# Mutating an antibody Fv against phosphoribosylglycinamide formyltransferase

The binder covered a surface of phosphoribosylglycinamide formyltransferase made almost entirely of loops, with charged side chains beside exposed hydrophobic ones. All structures and outcomes here were predicted by computer, not measured.

Target: MSLRVAILLSGSGSNMAALADSMTGLHPARPCLVLSNVPGAGGLERAAERDIPTATVDHRPFKGDRAAFEAALQDRLVEAAPDLVCLAGFIRILTAPFIASWEGRMLNIHPSLLPKYRGLDTHARALAAGDIEAGCTVHEVTAELDDGPILGQARVPIRPGDTPDSLAARVLKAEHELYPSVLRRVAEGERSPLLLG

Starting Fv: VH: QVQLQQSGPELVRPGVSVKISCKGSGHTSGEEDTHWVRQSHVKSLEWIGVIEINVGSANYNQRFKGKATMTVDKSSSTAYLELARLTSEDSAIYYCSRVEEEDDKPYEYWGQGTTLTVSS VL: DIMLTQSPLSLPVSLGDQASISCRSSQGLSLSGGSSYLEWYLQKPGQSPKLLIYKVSTRQSGVPDRFSGSGSGTDFILKISRVEAEDLGVYYCFQVYSQLWTFGGGTKLEIK

Co-folded model of the target and the binder:
Amino acid sequence: MSLRVAILLSGSGSNMAALADSMTGLHPARPCLVLSNVPGAGGLERAAERDIPTATVDHRPFKGDRAAFEAALQDRLVEAAPDLVCLAGFIRILTAPFIASWEGRMLNIHPSLLPKYRGLDTHARALAAGDIEAGCTVHEVTAELDDGPILGQARVPIRPGDTPDSLAARVLKAEHELYPSVLRRVAEGERSPLLLG
Amino acid sequence: QVQLQQSGPELVRPGVSVKISCKGSGHTSGEEDTHWVRQSHVKSLEWIGVIEINVGSANYNQRFKGKATMTVDKSSSTAYLELARLTSEDSAIYYCSRVEEEDDKPYEYWGQGTTLTVSS
Amino acid sequence: DIMLTQSPLSLPVSLGDQASISCRSSQGLSLSGGSSYLEWYLQKPGQSPKLLIYKVSTRQSGVPDRFSGSGSGTDFILKISRVEAEDLGVYYCFQVYSQLWTFGGGTKLEIK
């Protein structure tokens, strides 16, 4: 029996592609939906090219009404009936009631070695602090921003002359290895942290 | 407070391209969308499209596909609108606006406008 | 395409008058769940547009309570209970239903 995975994204979908491409053959999970809050996001096209069902719930009509946006989002998720939800570059902040509906079943990847650099601009902040390592973290989503149980981390060296963009590219490659590895472990019932690098 | 500063007025001949910038300053929630709107004497306000500044995902009004290209530079908090194959019908004031939300309240900011004049 | 038709195109008033501006959509603007999403903007001379009302009737922060929005389905109204000099300018409705977002043609509120 394959575990059903929905993937939420707002952009080009490179992490979605890495996840989807890993879920082949005898993999314990299958993608069942790729959903975006942005009509025409590149990740939607990439998902369609992989024969994965897609959906769009545009957040923009719901100005000042996050609860209504999340109800529409929930309707599409419930329709697909996923066992697990993976956030992969999904930029809308989700409310506690929505997260509670998916408690224990929602994962995110964050481009820092959590608990360091919760929030935005992680690569610029790591460079400004003079750090010698950066990386990414896959964690369970809870109501606290970037603060759920860690399921995996990948360490990446910071090199002399790195810009936020060059560091982001190096970390993104590590994300594409880490997220699929953690997804497989979670699908197999393993929640202990996976450490790479 | 977020402020949006647009590039200055442009006077160009038909057939060329122009690139208008919209630079934001101040701190944001990370959920901001940048809209482009033009205003002409004839057609009043027209929505051109929207681009999310952090990931660069864009959605265009069908009427402007092939005419308009939106891009972003996240590091400088700058959105760009490029307009191609200009005609006199493209003469207008071009506005950017940014919409973000905090605590279920919208915050909407508008640039000062960029006047584009395409000679006839 | 969704069209928004505003009326009147020009609304001359005296200060202190009540003003009403109509916006009619060519089709209904309700999303799933029954809520309608229509916005009102004011553009004063020489300025960019400013958001006044979103979600049909919700005032943006800082907008005086003399402004009220209402409507459903295809018919929406902006009311100003007592017009002040700072309220003069052009009012636009704006719909956010579907991917083709549309402004109305505008209503100029001006002194009689």

Numbering is sequential along each chain. Binder residues carry a VH or VL label, and unlabelled residues belong to the target. Each candidate was compared with its parent, the best design up to that point.

## VH D104T

VH D104, in CDR-H3, lay against R66 and hydrogen-bonded to its backbone, close to the like charge of D65. Threonine weakened the modelled interaction. It only grazed G64 and R66, so losing the hydrogen bond probably outweighed any relief from repulsion.

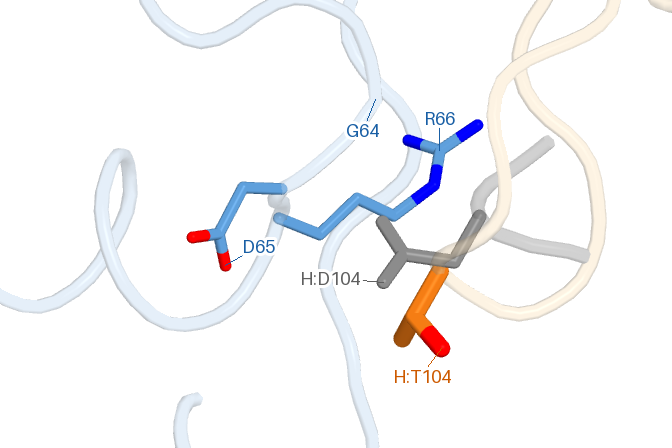
VH D104T beside G64, D65 and R66, with the old side chain gray, the new one orange and target residues blue. In every panel, a dashed line is a polar contact in that particular model; the text counts only contacts that most of the models share.

## VH D33N + E101P

VH D33 hydrogen-bonded to H59 and formed a salt bridge with R60, while VH E101 bound R66 and the G64 backbone. The modelled interaction became much weaker. Asparagine merely rested against R60, proline made no steady contact, and the binder shifted. Removing two acids that faced arginines was the likely cost.

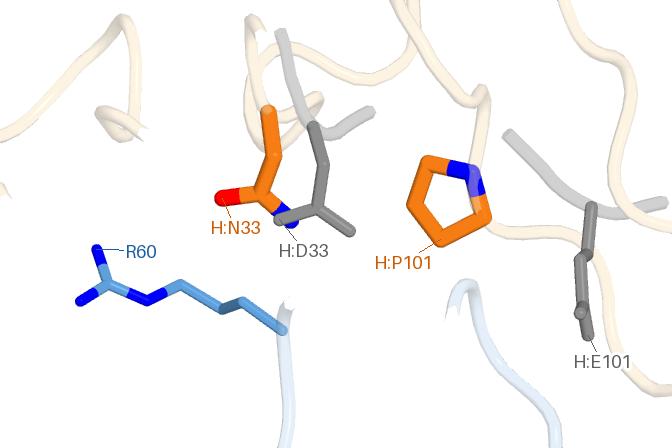
VH D33N + E101P, shown with R60.

## VH E31Y + S57G + E108L + VL W101I

VH E31 formed salt bridges with R66 and R92, and VH E108 with K63. VH S57 hydrogen-bonded to the S10 backbone, and VL W101 lay against R60. This candidate's modelled interaction was far weaker, with no reliable placement on the target. Lost charge pairs may explain it, but the mutations could not be judged separately.

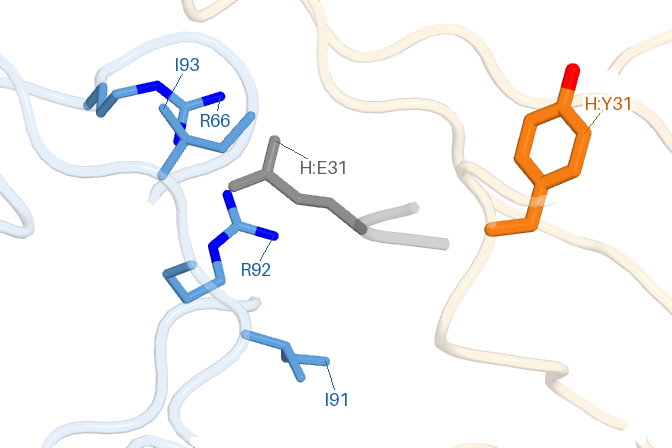
VH E31Y with R66, I91, R92 and I93.

## VL K55E

VL K55, in CDR-L2, formed a salt bridge with D65. Reversing its charge sharply weakened the modelled interaction and left the binding position uncertain. Glutamate would face another acid, making repulsion a plausible cause.

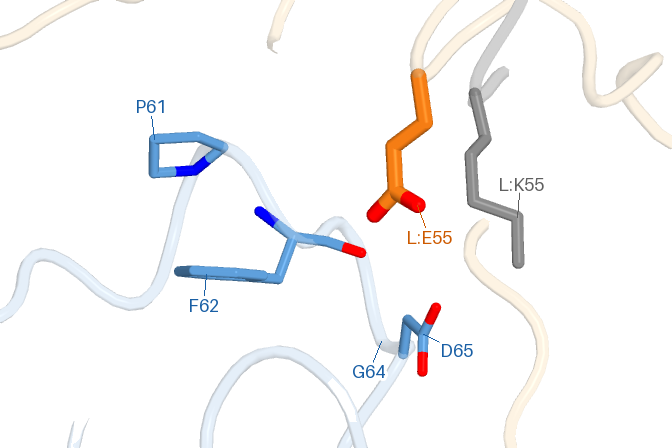
VL K55E with P61, F62, G64 and D65.

## VH E101R + D104K + VL L31P + Y37L

Both VH acids contacted R66. VL L31 touched F62, while VL Y37 touched P61 and F62 and hydrogen-bonded to D65. The modelled interaction stayed about the same, and the parent was retained.

In a shifted pose, VH R101 bonded to the K63 backbone, VL P31 met A71, and VL L37 met F62 and A68. VH K104 found no steady partner. The new contacts may have offset the losses, which included the salt bridges of VH E31.

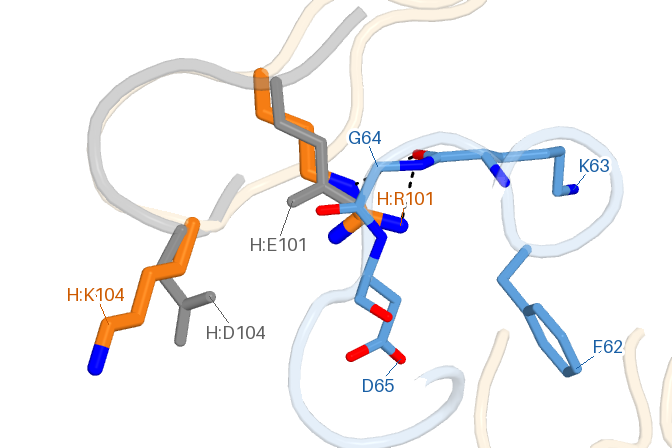
VH E101R + D104K with F62, K63, G64 and D65.

## VH S29D + D104S

VH S29 only brushed I93 and L120, whereas VH D104 held the R66 backbone. A much weaker modelled interaction followed. Neither replacement made steady contact, and the binder moved, breaking VH E31's salt bridges. The previous candidate had tolerated similar losses, so these alone did not explain the drop.

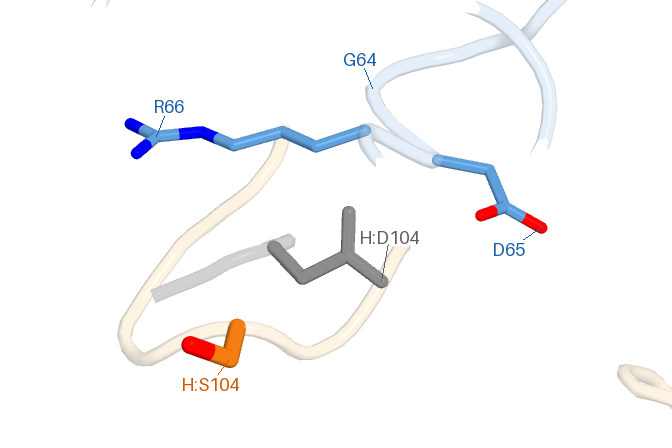
VH D104S with G64, D65 and R66.

## VH E31K + E52Q + N59D + VL Y37R

VH E31 paired with R66 and R92, VH E52 touched I91, VH N59 grazed P39, and VL Y37 covered P61 and F62. The modelled interaction weakened greatly, and no dependable pose emerged. Lysine facing two arginines was one possible cause among the four mutations.

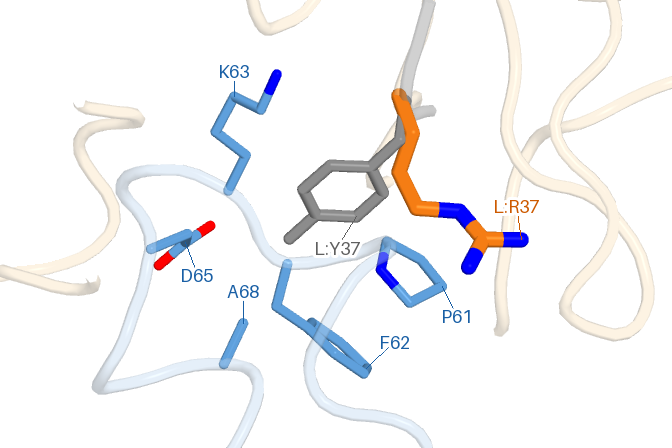
VL Y37R with P61, F62, K63, D65 and A68.

## VH E31R + E101Y + VL Y37S + K55R

VH E31 and VH E101 both paired with R66, while VL Y37 and VL K55 both bound D65. Again the modelled interaction was far weaker, and the binder could not be placed with confidence. Taking both acidic partners from R66 and adding a positive charge nearby may have contributed.

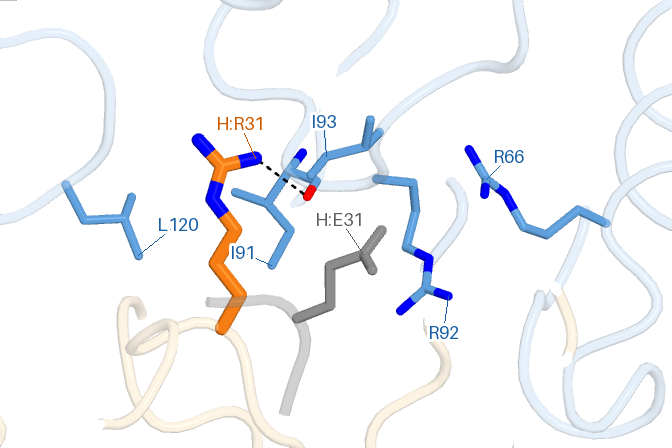
VH E31R with R66, I91, R92, I93 and L120.

## VH E108D + VL Y54G

VH E108 formed a salt bridge with K63, and the framework residue VL Y54 lay against the same lysine. Shrinking both left a much weaker modelled interaction and no trustworthy pose. Aspartate has less reach and glycine has no side chain, so K63 may have lost its enclosure.

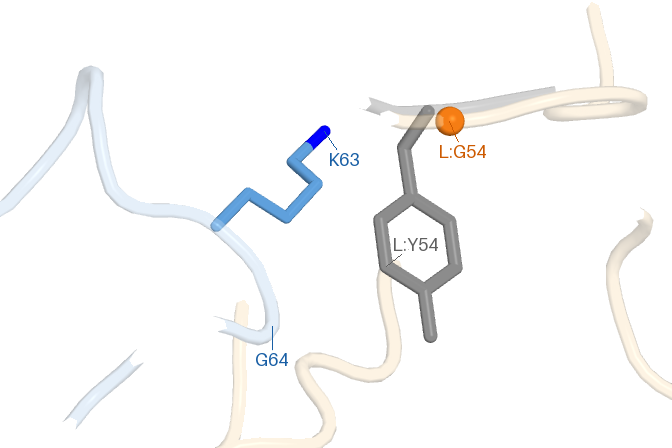
VL Y54G with K63 and G64.

## VH D33Q + E108Q

These acids paired with R60 and K63, respectively. With glutamines in their place, the modelled interaction weakened severely. The pose shifted, VH Q33 kept only a surface contact with R60, and VH Q108 scarcely reached K63. Neutral amides apparently could not replace both charges.

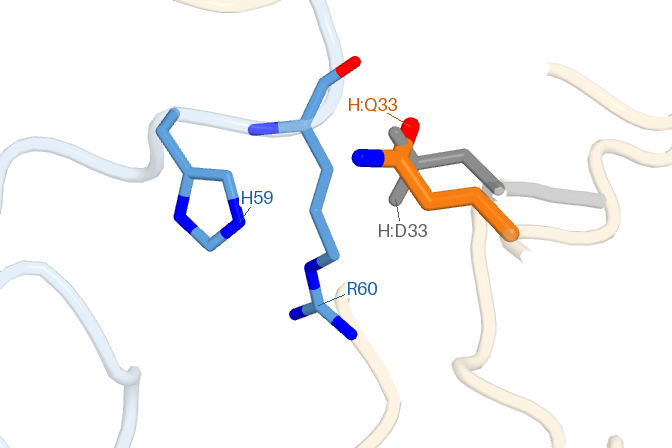
VH D33Q with H59 and R60.

## VH S57V

VH S57, in CDR-H2, hydrogen-bonded to the S10 backbone. Valine strengthened the modelled interaction, and this candidate became the parent. The new side chain nestled against V38 and A41, suggesting that hydrophobic contact was worth more here than serine's hydrogen bond.

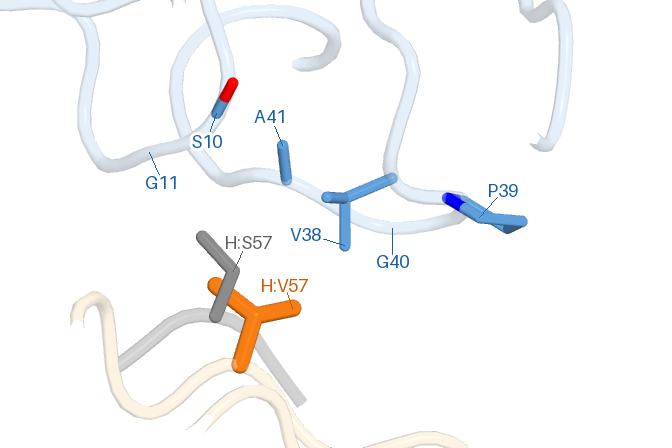
VH S57V with S10, G11, V38, P39, G40 and A41.

## VH D104T + VL E39D

VH D104 bonded to the R66 backbone, and VL E39 lay along K63 in a salt bridge. The modelled interaction came out weaker, so neither mutation was kept. VL D39 preserved the bridge, but the packing of VL E39 and VL Y54 against K63 was lost. Threonine again missed the R66 bond, which may have accounted for some of the decline.

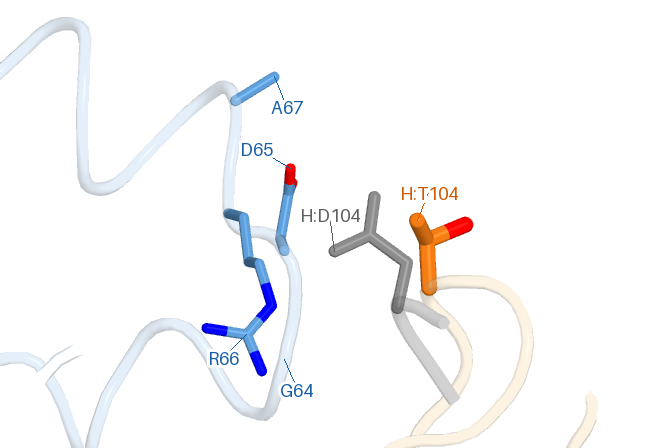
VH D104T with G64, D65, R66 and A67.

## VH G30R + VL Y37P

VH G30, in CDR-H1, made only glancing contact with L120. VL Y37 touched P61, F62 and D65. The pair gave a stronger modelled interaction and was carried forward.

Arginine hydrogen-bonded to the F90 and I91 backbones and lay across I91, I93 and L120, while proline kept only the P61 contact. Arginine's long chain and polar tip plausibly suited this mix of hydrophobic surface and exposed backbone, although it was not tested alone.

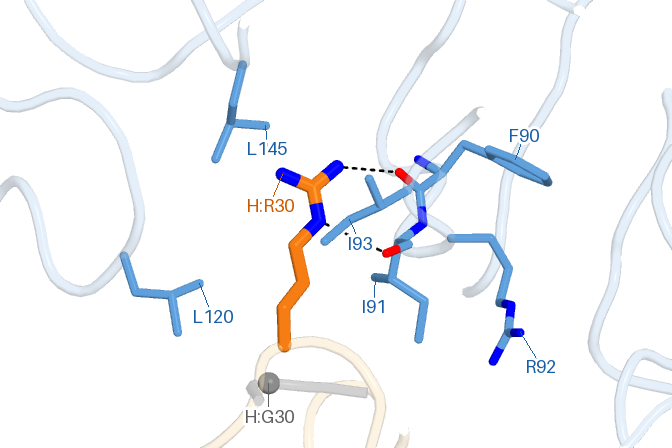
VH G30R with F90, I91, R92, I93, L120 and L145.

## VH D33E + N54F + E102D + D103G

VH D33 bound H59 and R60, and the other three residues had no steady target contact. The modelled interaction grew stronger, and all four mutations entered the parent.

VH E33 preserved the aspartate's contacts, VH F54 settled against I91 and L120, and the VH G103 backbone hydrogen-bonded to R66. VH D102 made no steady contact. Nearby, VH E52 gained bonds to H59 and R60, while VH E101 lost its R66 salt bridge. Added hydrophobic cover and polar bonds could both have helped.

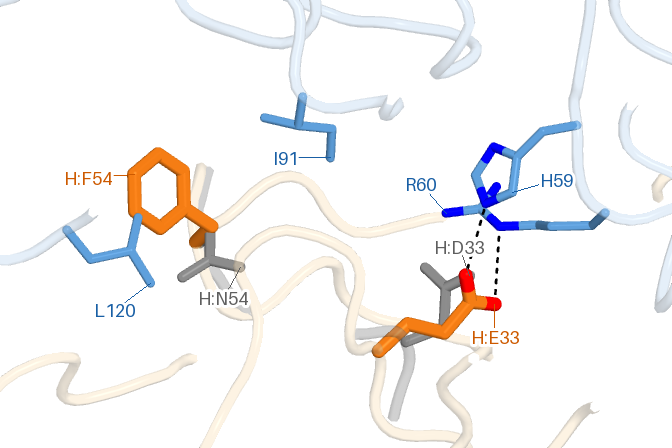
VH D33E + N54F with H59, R60, I91 and L120.

## VH E31Y

VH E31 formed salt bridges with R66 and R92, touched I93 and bonded to its backbone. Tyrosine made the modelled interaction weaker and was not kept. It preserved the packing and backbone bond but lost both salt bridges, pointing to the value of negative charge here.

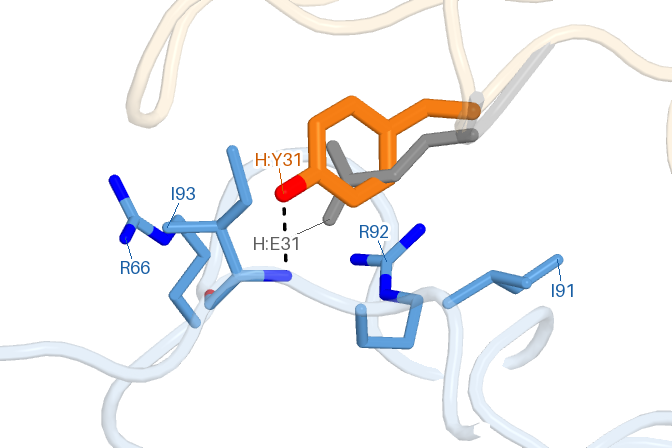
VH E31Y with R66, I91, R92 and I93.

## What the predictions favor

The best design combined VH G30R + D33E + N54F + S57V + E102D + D103G with VL Y37P. Its modelled interaction was far stronger than the starting design's, and its interface was confidently predicted.

Final Fv: VH: QVQLQQSGPELVRPGVSVKISCKGSGHTSREEETHWVRQSHVKSLEWIGVIEIFVGVANYNQRFKGKATMTVDKSSSTAYLELARLTSEDSAIYYCSRVEEDGDKPYEYWGQGTTLTVSS VL: DIMLTQSPLSLPVSLGDQASISCRSSQGLSLSGGSSPLEWYLQKPGQSPKLLIYKVSTRQSGVPDRFSGSGSGTDFILKISRVEAEDLGVYYCFQVYSQLWTFGGGTKLEIK

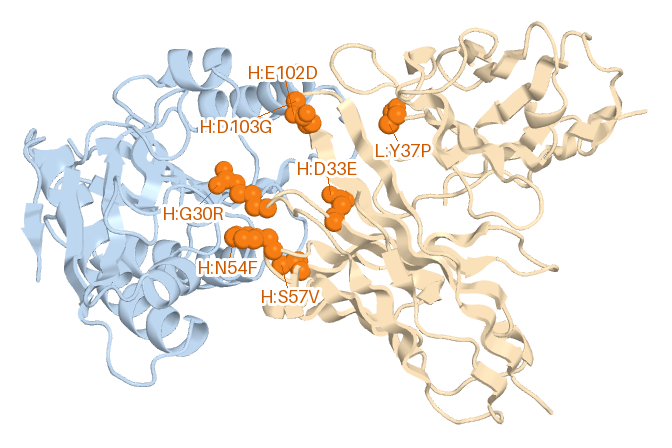
The final complex, with the target pale blue, the binder pale orange and side chains that differ from the start as orange spheres.

The predictions favor acids facing the target's basic residues: VH E31 for R66 and R92, VH E33 and VH E52 for R60, and VH E108 and VL E39 for K63, with VL Y54 alongside. They also favor VH D104 at the R66 backbone and a small hydrophobic residue, VH V57, against V38 and A41. Long or aromatic side chains, VH R30 and VH F54, appear to suit I91 and L120, though both arrived with other mutations.

The changes to avoid, according to these predictions, are removing the charge of VH E31, putting an acid at VL position 55 near D65, stripping the acidic partners from R60 and K63 together, and shrinking the side chains around K63.